# Reading a nanobody interface on a barstar-domain protein

A tryptophan on a short strand, close to a helical surface bearing alanines and phenylalanine, marks the site studied here. The target is a barstar (barnase inhibitor) domain-containing protein from Mycobacterium, and the binder is a nanobody. All structures and binding effects below are computed predictions, not measurements.

Target sequence: MSYDVMIRRPDTDEVVWEANMTSNLVPMWRRAGADLAEFAGRTTEDVLPNLDAAISAMRAEPDTYRILNPPNGWGDFESCLAFLEAIRDACKTFGGNVVEVCR

Starting nanobody: QVQLAETGGGLVQPGGARTLSCAASESLDVFEYMGWYRQAPGKPRELVAEISRDGGLRYGDSLKGRFTISRDNAANTVNLQMNNLAPEDTALYYCNAKIKVLGFLIGYWGQGTQVTVSS

Computed backbone of the complex, before any changes:
């Protein structure tokens, strides 16, 4: 019921960064243009445009995304935005690596 | 962004002792948890020791009280004292640091330092 996002070195399979988030937020990050399931196996550089665009869209019109807050309260707009920002920042810091996504 | 650097690994005789050190690029105060994990070839990575922001300690079951984790805020390091080492302690030892964010934890990993206990 959650997504594990990891950044791995391509040569050694070594994880350098990881984070986990409730899959209740799938509709929100998908609507924003950062469908994390589609990031699996892509490079840190390749996914940056999607992350930048999604973060900008969510910041520009927060109420458009808040209507997708999970009804059970596990996850919300603020945590989704923070999660995408953390992934974006990690992709910048740990460039030249591969994004892994596990459900 | 956090970078972690492990030092102190190497070859050690059975019954020996060793201290591993993990230097962080950020103040230790930013981390909810810091700790040490290890991985032997073909095995999953396992917890060795973890220290929380408020000083809470957690140790892996396989250590039998031989290892002590501590933090040195002045040196900005988290240290693992290992005593009475045995061949089964041979592994790549990784530093891990976790930052708490809204509704999730972010984990950072070092590159690891090898500890080899001769048979």
């Amino acid at each position: 019921m959650s997504y594990d996002v990891m950044i791995r070195r391509p040569d050694t399979d070594e994880v350098v960064w990881e984070a986990n988030m409730t899959s209740n937020l799938v509709p929100m990050w998908r609507r924003a243009g950062a469908d994390l399931a589609e990031f699996a196996g892509r490079t840190t550089e390749d996914v940056l445009p999607n992350l930048d665009a999604a973060i900008s869209a969510m910041r520009a019109e927060p109420d458009t995304y808040r209507i997708l807050n999970p009804p059970n309260g596990w996850g919300d707009f603020e945590s989704c935005l923070a999660f995408l920002e953390a992934i974006r920042d990690a992709c910048k810091t740990f460039g030249g690596n591969v994004v892994e996504v596990c459900r | 962004q956090v970078q972690l650097a492990e030092t102190g690994g190497g070859l050690v005789q059975p019954g020996g002792a060793r201290t591993l050190s993990c230097a962080a690029s950020e103040s230790l105060d930013v981390f909810e948890y810091m700790g040490w994990y290890r991985q032997a070839p073909g095995k999953p990575r396992e917890l060795v020791a973890e220290i929380s922001r408020d000083g809470g300690l957690r140790y892996g079951d396989s250590l039998k009280g031989r290892f002590t984790i501590s933090r040195d805020n002045a040196a900005n390091t988290v240290n693992l004292q290992m005593n009475n080492l045995a061949p089964e302690d041979t592994a790549l030892y990784y530093c891990n640091a976790k930052i708490k964010v809204l509704g999730f934890l972010i984990g950072y990993w070092g590159q690891g330092t090898q500890v080899t206990v001769s048979s």

Numbering runs sequentially along each chain, without an antibody scheme. At the outset, the binder's CDR3 loop reaches across the target's strand and helices, while framework residue Trp109 pairs its backbone with target Val16. Every mutation is in the binder, and each mutant is compared with the baseline, the best design so far.

## Mutant 1

In CDR3, Val101 grazes target Ala82, Leu102 rests on target Glu78 and Ser79, and Phe104 contacts target Ala19, Met21, Ala82, Phe83 and Ala86. How are V101A, L102I and F104Y expected to affect binding?

Prediction: Binding is likely much impaired. No reliable bound structure emerges, so these conservative-looking mutations cannot be judged separately.

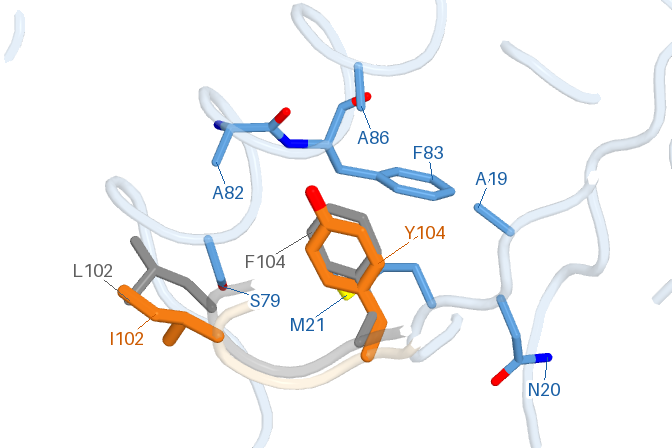
F104Y and L102I are shown near target Met21, Ser79 and Phe83, with old side chains gray, new ones orange and target residues blue. Each close-up shows one of several predicted models, with close polar atoms joined by dashes; a bond that most other predictions lack is treated as absent in the text.

## Mutant 2

Val30 in CDR1 has no stable target contact, and Gly103 in CDR3 only brushes target Met21. Should the pair V30S and G103N be avoided?

Prediction: No, it boosts predicted binding. Asn103 now packs against target Met21, although Phe104 loses target Ala19, and Ser30 stays off the interface. The added packing is a plausible cause, but neither mutation is tested alone. Both enter the baseline.

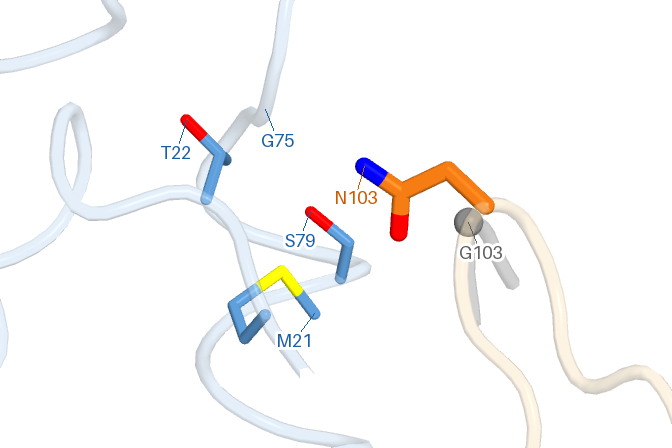
G103N is shown with target Met21, Thr22, Gly75 and Ser79.

## Mutant 3

Phe104 lies against target Met21, Ala82 and Phe83. Does F104G leave binding intact?

Prediction: No, modelled binding falls sharply, and the binder finds no convincing placement. Glycine presumably leaves this hydrophobic patch uncovered and loosens the loop.

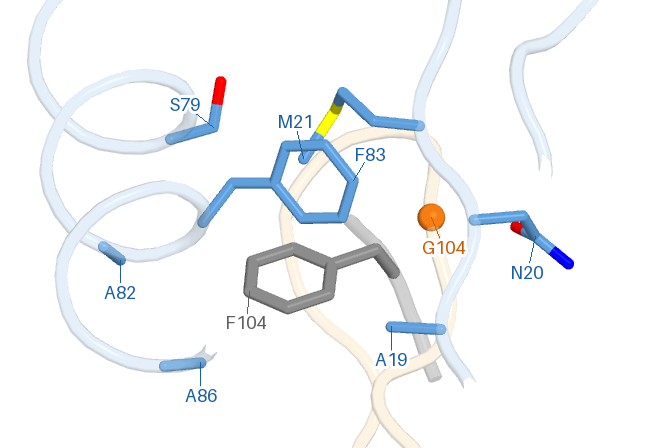
F104G is shown with target Met21, Ala82, Phe83 and Ala86.

## Mutant 4

In CDR3, Asn96 grazes target Glu18, Leu105 skims target Glu18, Ala19 and Asn20, and Tyr108 packs against target Trp17 and Phe94. What outcome is expected from N96D, L105F and Y108R?

Prediction: Binding is likely far weaker. Asp96 brings a negative charge close to target Glu18. Arg108 keeps target Phe94 and hydrogen-bonds to the backbone of target Val16, while Trp109 loses its hold there and Gln1 loses a hydrogen bond to target Thr93. Charge repulsion and disrupted strand pairing may outweigh new bonds from Phe105 to target Asn20 and from Asn103 to target Ser79.

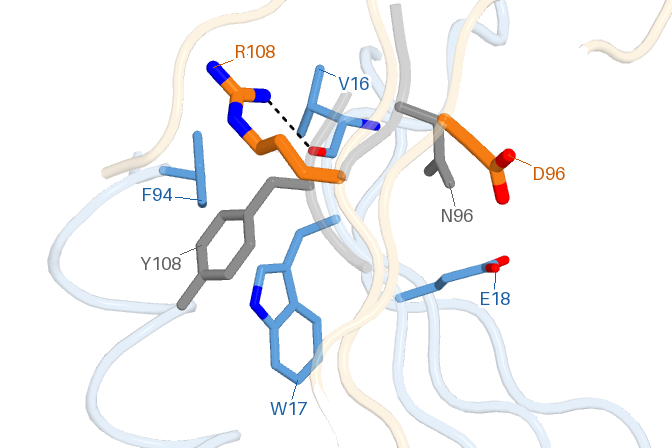
Y108R and N96D are shown with target Val16, Trp17, Glu18 and Phe94.

## Mutant 5

Phe104 covers target Met21, Ala82 and Phe83, and Leu105 lightly touches target Glu18 through Asn20. Should F104Y with L105I be avoided?

Prediction: Yes, predicted binding drops steeply. Tyr104 keeps the packing, adds target Ala86 and hydrogen-bonds to the backbone of target Ala82. Ile105 pairs its backbone with target Asn20, and Asn103 bonds to target Ser79. These gains do not explain the loss, though burying a hydroxyl in a nonpolar patch could be costly.

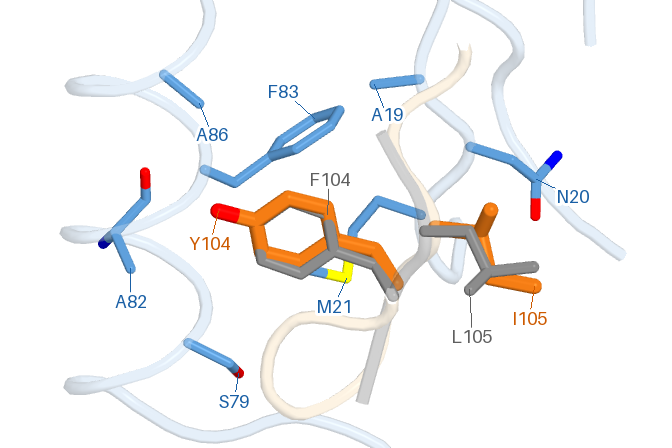
F104Y and L105I are shown with target Asn20, Met21, Ala82 and Phe83.

## Mutant 6

The Phe104 ring meets target Met21, Ala82 and Phe83. Does F104L preserve binding?

Prediction: No, computed binding is severely impaired. Leu104 retains target Met21 and Phe83 but misses Ala82, while Leu102 releases target Ser79 and Asn103 releases target Met21. Hydrophobicity alone seems insufficient, and the broad ring may also position its neighbours.

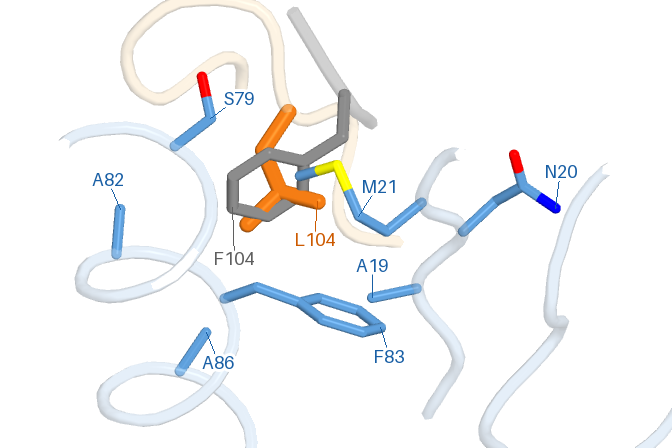
F104L is shown with target Met21, Ser79, Ala82 and Phe83.

## Mutant 7

Leu102 rests on target Ser79, Leu105 skims target Glu18 through Asn20, and Gly107 forms a backbone hydrogen bond with target Glu18. How should L102G, L105F and G107S compare with the baseline?

Prediction: Binding is likely much worse. Gly102 makes no lasting contact, and Phe105 remains peripheral. Ser107 keeps the backbone bond and packs against target Glu18, and Phe104 regains target Ala19. However, Asn103 loses target Met21 and Trp109 stops packing on target Glu18. The missing leucine is one plausible cause.

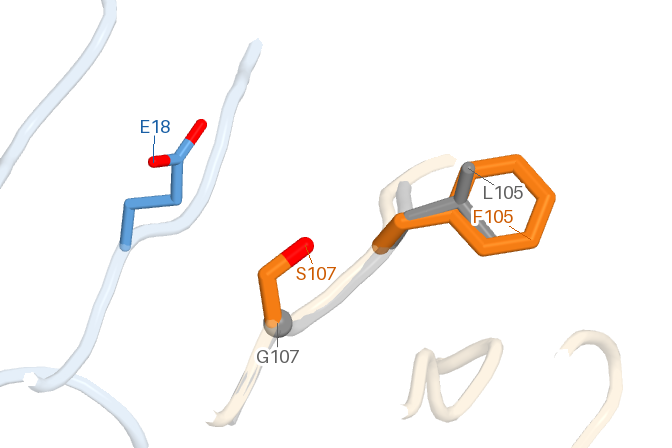
G107S and L105F are shown with target Glu18.

## Mutant 8

Phe104 sits on target Met21, Ala82 and Phe83, Ile106 on target Trp17 and Ala86, and Gly107 bonds to the backbone of target Glu18. Is the combination F104D, I106T and G107S one to avoid?

Prediction: Yes, expected binding drops heavily, with no dependable complex. Charged or polar groups probably suit these nonpolar contacts poorly, though each mutation's share is unknown.

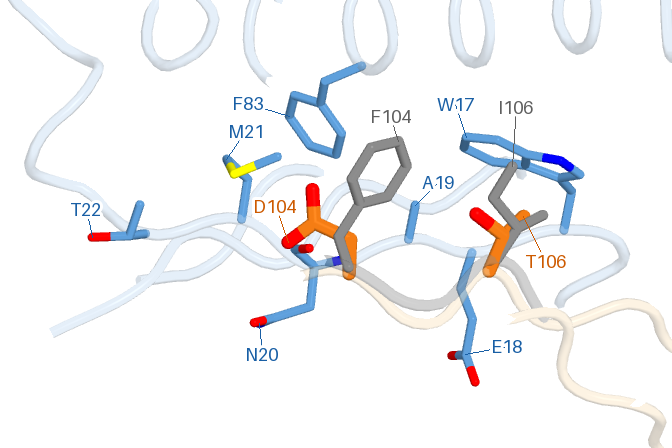
F104D and I106T, laid onto the baseline's pose, are shown with target Trp17, Met21 and Phe83.

## Mutant 9

Phe104 contacts target Met21, Ala82 and Phe83, while Leu105 brushes target Glu18 through Asn20. Do F104H and L105I leave binding intact?

Prediction: No, modelled binding suffers badly, and no clear binding mode appears. Histidine's smaller, more polar ring may be a poor substitute here, but Ile105 could also contribute.

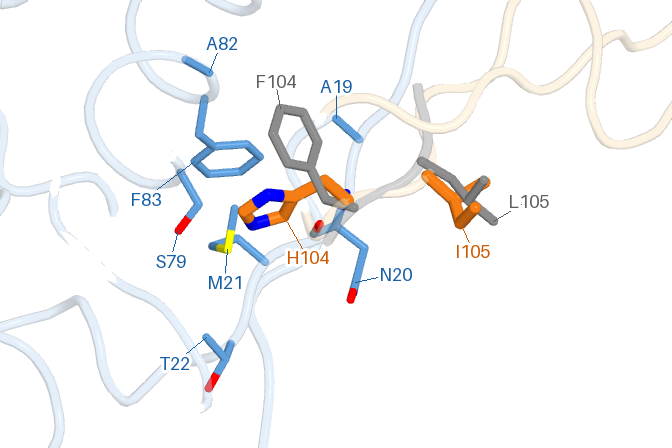
F104H and L105I, laid onto the baseline's pose, are shown with target Asn20, Met21 and Phe83.

## Mutant 10

Leu102 leans on Ser79 in a target helix. What is the expected effect of L102G alone?

Prediction: Binding is likely greatly reduced. Gly102 loses the contact, and Asn103 comes away from target Met21. Leucine appears to steady this stretch of loop, and its removal could account for much of the loss in mutant 7.

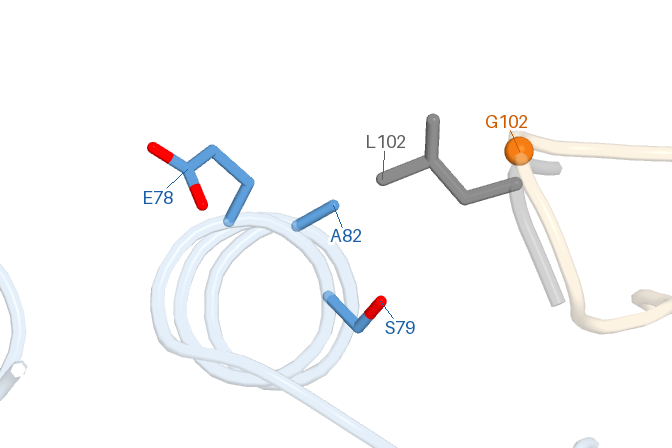
L102G is shown with target Glu78, Ser79 and Ala82.

## Mutant 11

Phe104 spans target Met21, Ala82 and Phe83. Should F104P be avoided?

Prediction: Yes, predicted binding falls a long way, and the binder has no trustworthy placement. Proline probably lacks the reach to cover the patch and may distort the backbone.

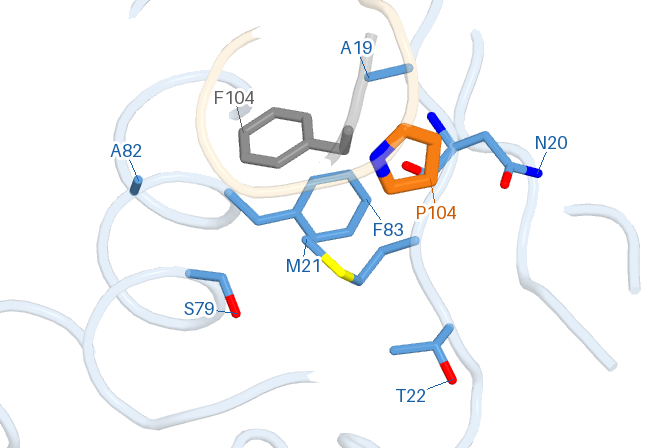
F104P, laid onto the baseline's pose, is shown with target Met21, Ala82 and Phe83.

## Mutant 12

Tyr33 in CDR1 and Lys100 in CDR3 make no stable target contact, and Gly107 pairs its backbone with target Glu18. Do Y33F, K100R and G107K preserve binding?

Prediction: Yes, and computed binding improves. Lys107 keeps the backbone bond and packs against target Glu18, which Trp109 no longer packs on. Phe33 and Arg100 stay off the interface. A positive side chain may suit the glutamate, although no salt bridge is evident and the mutations are not separated. All three join the baseline.

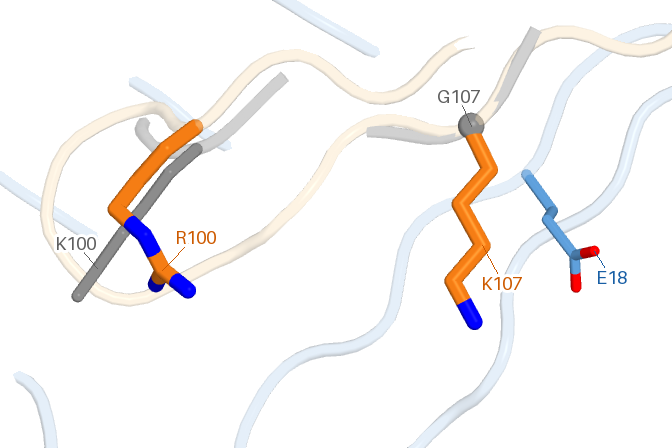
G107K and K100R are shown with target Glu18.

## Mutant 13

Gly56 in CDR2 has no lasting contact with the target. What outcome is expected from G56S?

Prediction: Binding is likely comparable to the baseline. Ser56 also stays clear of the target, which probably explains the neutral result. The baseline keeps glycine.

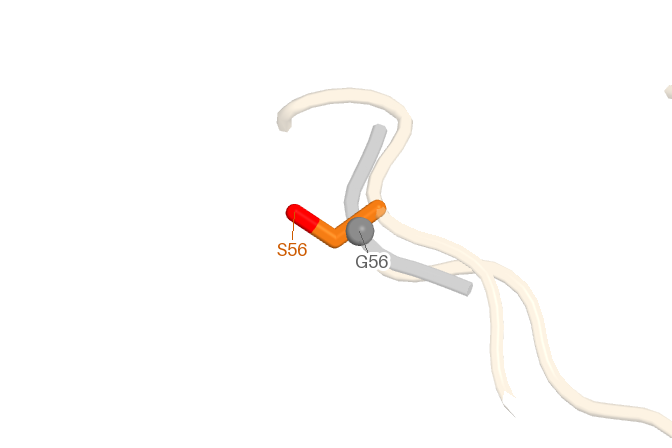
G56S is shown, with no target residue close enough to draw.

## Mutant 14

Phe104 now touches target Met21, Ala82, Phe83 and Ala86, and Tyr108 rests on target Trp17 and Phe94. Should F104V with Y108F be avoided?

Prediction: Yes, modelled binding drops sharply. Phe108 keeps the tyrosine's contacts, but Val104 misses target Ala86, and Asn103 loses target Met21. The resemblance to F104L points toward valine as the likelier cause.

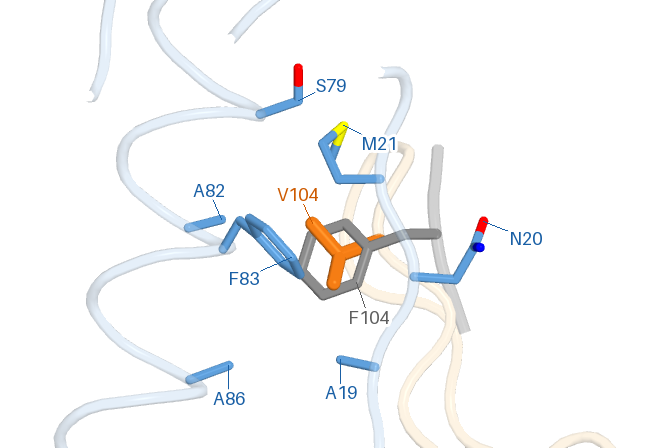
F104V is shown with target Met21, Ala82, Phe83 and Ala86.

## Mutant 15

Ser52 and Gly56 in CDR2 lack stable target contacts, while Leu102 packs against target Glu78 and Ser79. Do S52R, G56S and L102G leave binding intact?

Prediction: No, expected binding is impaired. Arg52, Ser56 and Gly102 make no lasting contact, and Asn103 again leaves target Met21. This echoes mutant 10, suggesting that the lost leucine is responsible.

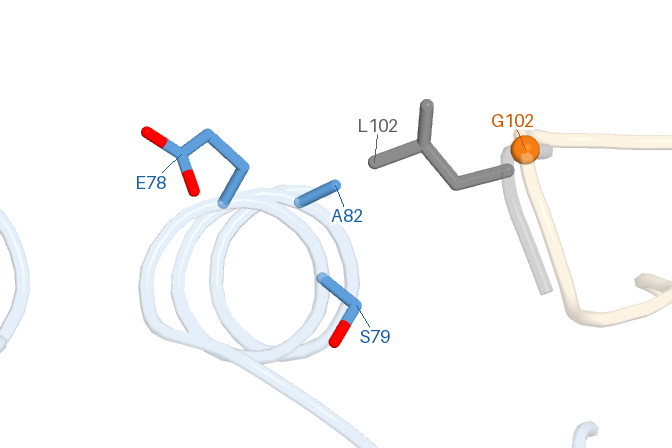
L102G is shown beside target Glu78, Ser79 and Ala82.

## Mutant 16

Leu105 grazes target Glu18 through Asn20, Ile106 contacts target Trp17 and Ala86, and Lys107 bonds to and packs against target Glu18. How are L105N, I106F and K107Y expected to fare?

Prediction: Binding is likely far poorer, and no credible complex forms. The larger rings might crowd the target's strand, but without a structure the cause remains uncertain.

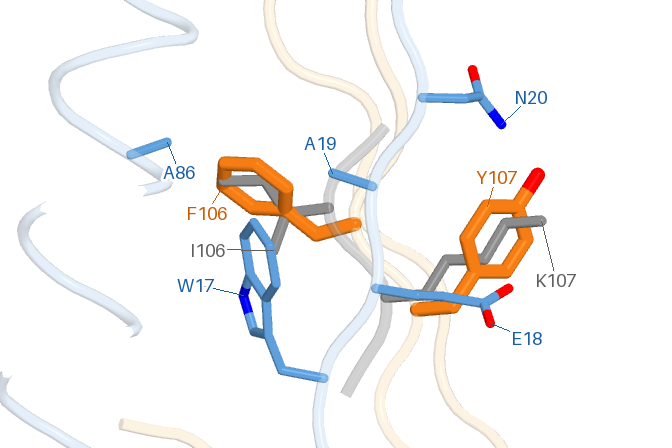
I106F and K107Y are shown with target Trp17, Glu18 and Ala86.

## Mutant 17

Tyr108 packs against target Trp17 and Phe94. Should Y108V be avoided?

Prediction: No, it strengthens predicted binding. Val108 only brushes target Val16, Trp17 and Phe94, but the binder's Gln1 gains packing on target Trp17 and Phe94 and a hydrogen bond from its backbone to target Thr93. The smaller side chain seems to make room for the nanobody's N-terminus. Y108V enters the baseline.

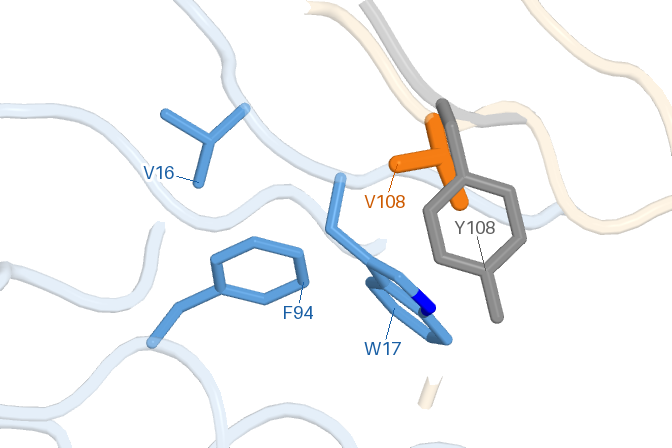
Y108V is shown with target Val16, Trp17 and Phe94.

## What the target wants

Mutant 17 is the best design overall, carrying V30S, Y33F, K100R, G103N, K107 in place of glycine, and Y108V. Its modelled interface is confident, and its predicted binding is far better than that of the starting nanobody.

Final nanobody: QVQLAETGGGLVQPGGARTLSCAASESLDSFEFMGWYRQAPGKPRELVAEISRDGGLRYGDSLKGRFTISRDNAANTVNLQMNNLAPEDTALYYCNAKIRVLNFLIKVWGQGTQVTVSS

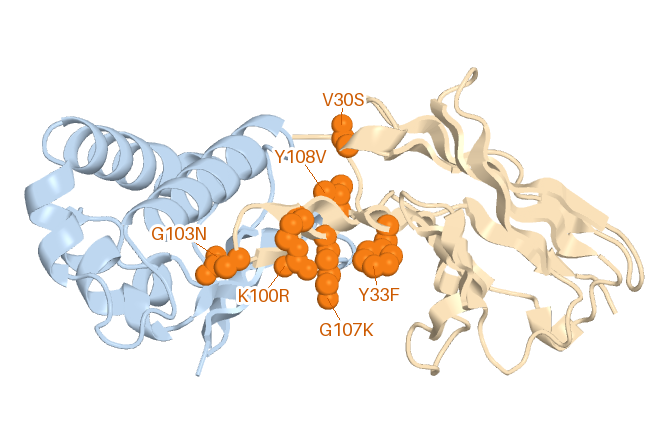
The final complex shows the target in pale blue and the binder in pale orange, with side chains that differ from the start as orange spheres.

The predictions favor phenylalanine at binder position 104, covering target Met21, Ala82, Phe83 and Ala86. Glycine, leucine and proline each fare much worse alone, as do combinations containing tyrosine, histidine, aspartate or valine. Beside it, the models favor the bulk of Leu102 against target Glu78 and Ser79, and the best designs place Asn103 against target Met21.

Along the target's strand, the favored design has hydrophobic Ile106 on target Trp17, with Lys107 and Trp109 pairing their backbones with target Glu18 and Val16. A compact valine at 108 is preferred to tyrosine, apparently letting framework Gln1 settle on target Trp17, Thr93 and Phe94. At the edges, the binder's Gln3 meets target Thr93 and Phe94, its Tyr94 meets target Glu14, and its Gln111 meets target Arg9.

The predictions argue most clearly against replacing Phe104 or stripping away the Leu102 side chain. More tentatively, since the evidence comes from combined mutations, they discourage a negative charge near target Glu18 and polar or bulky replacements for Ile106.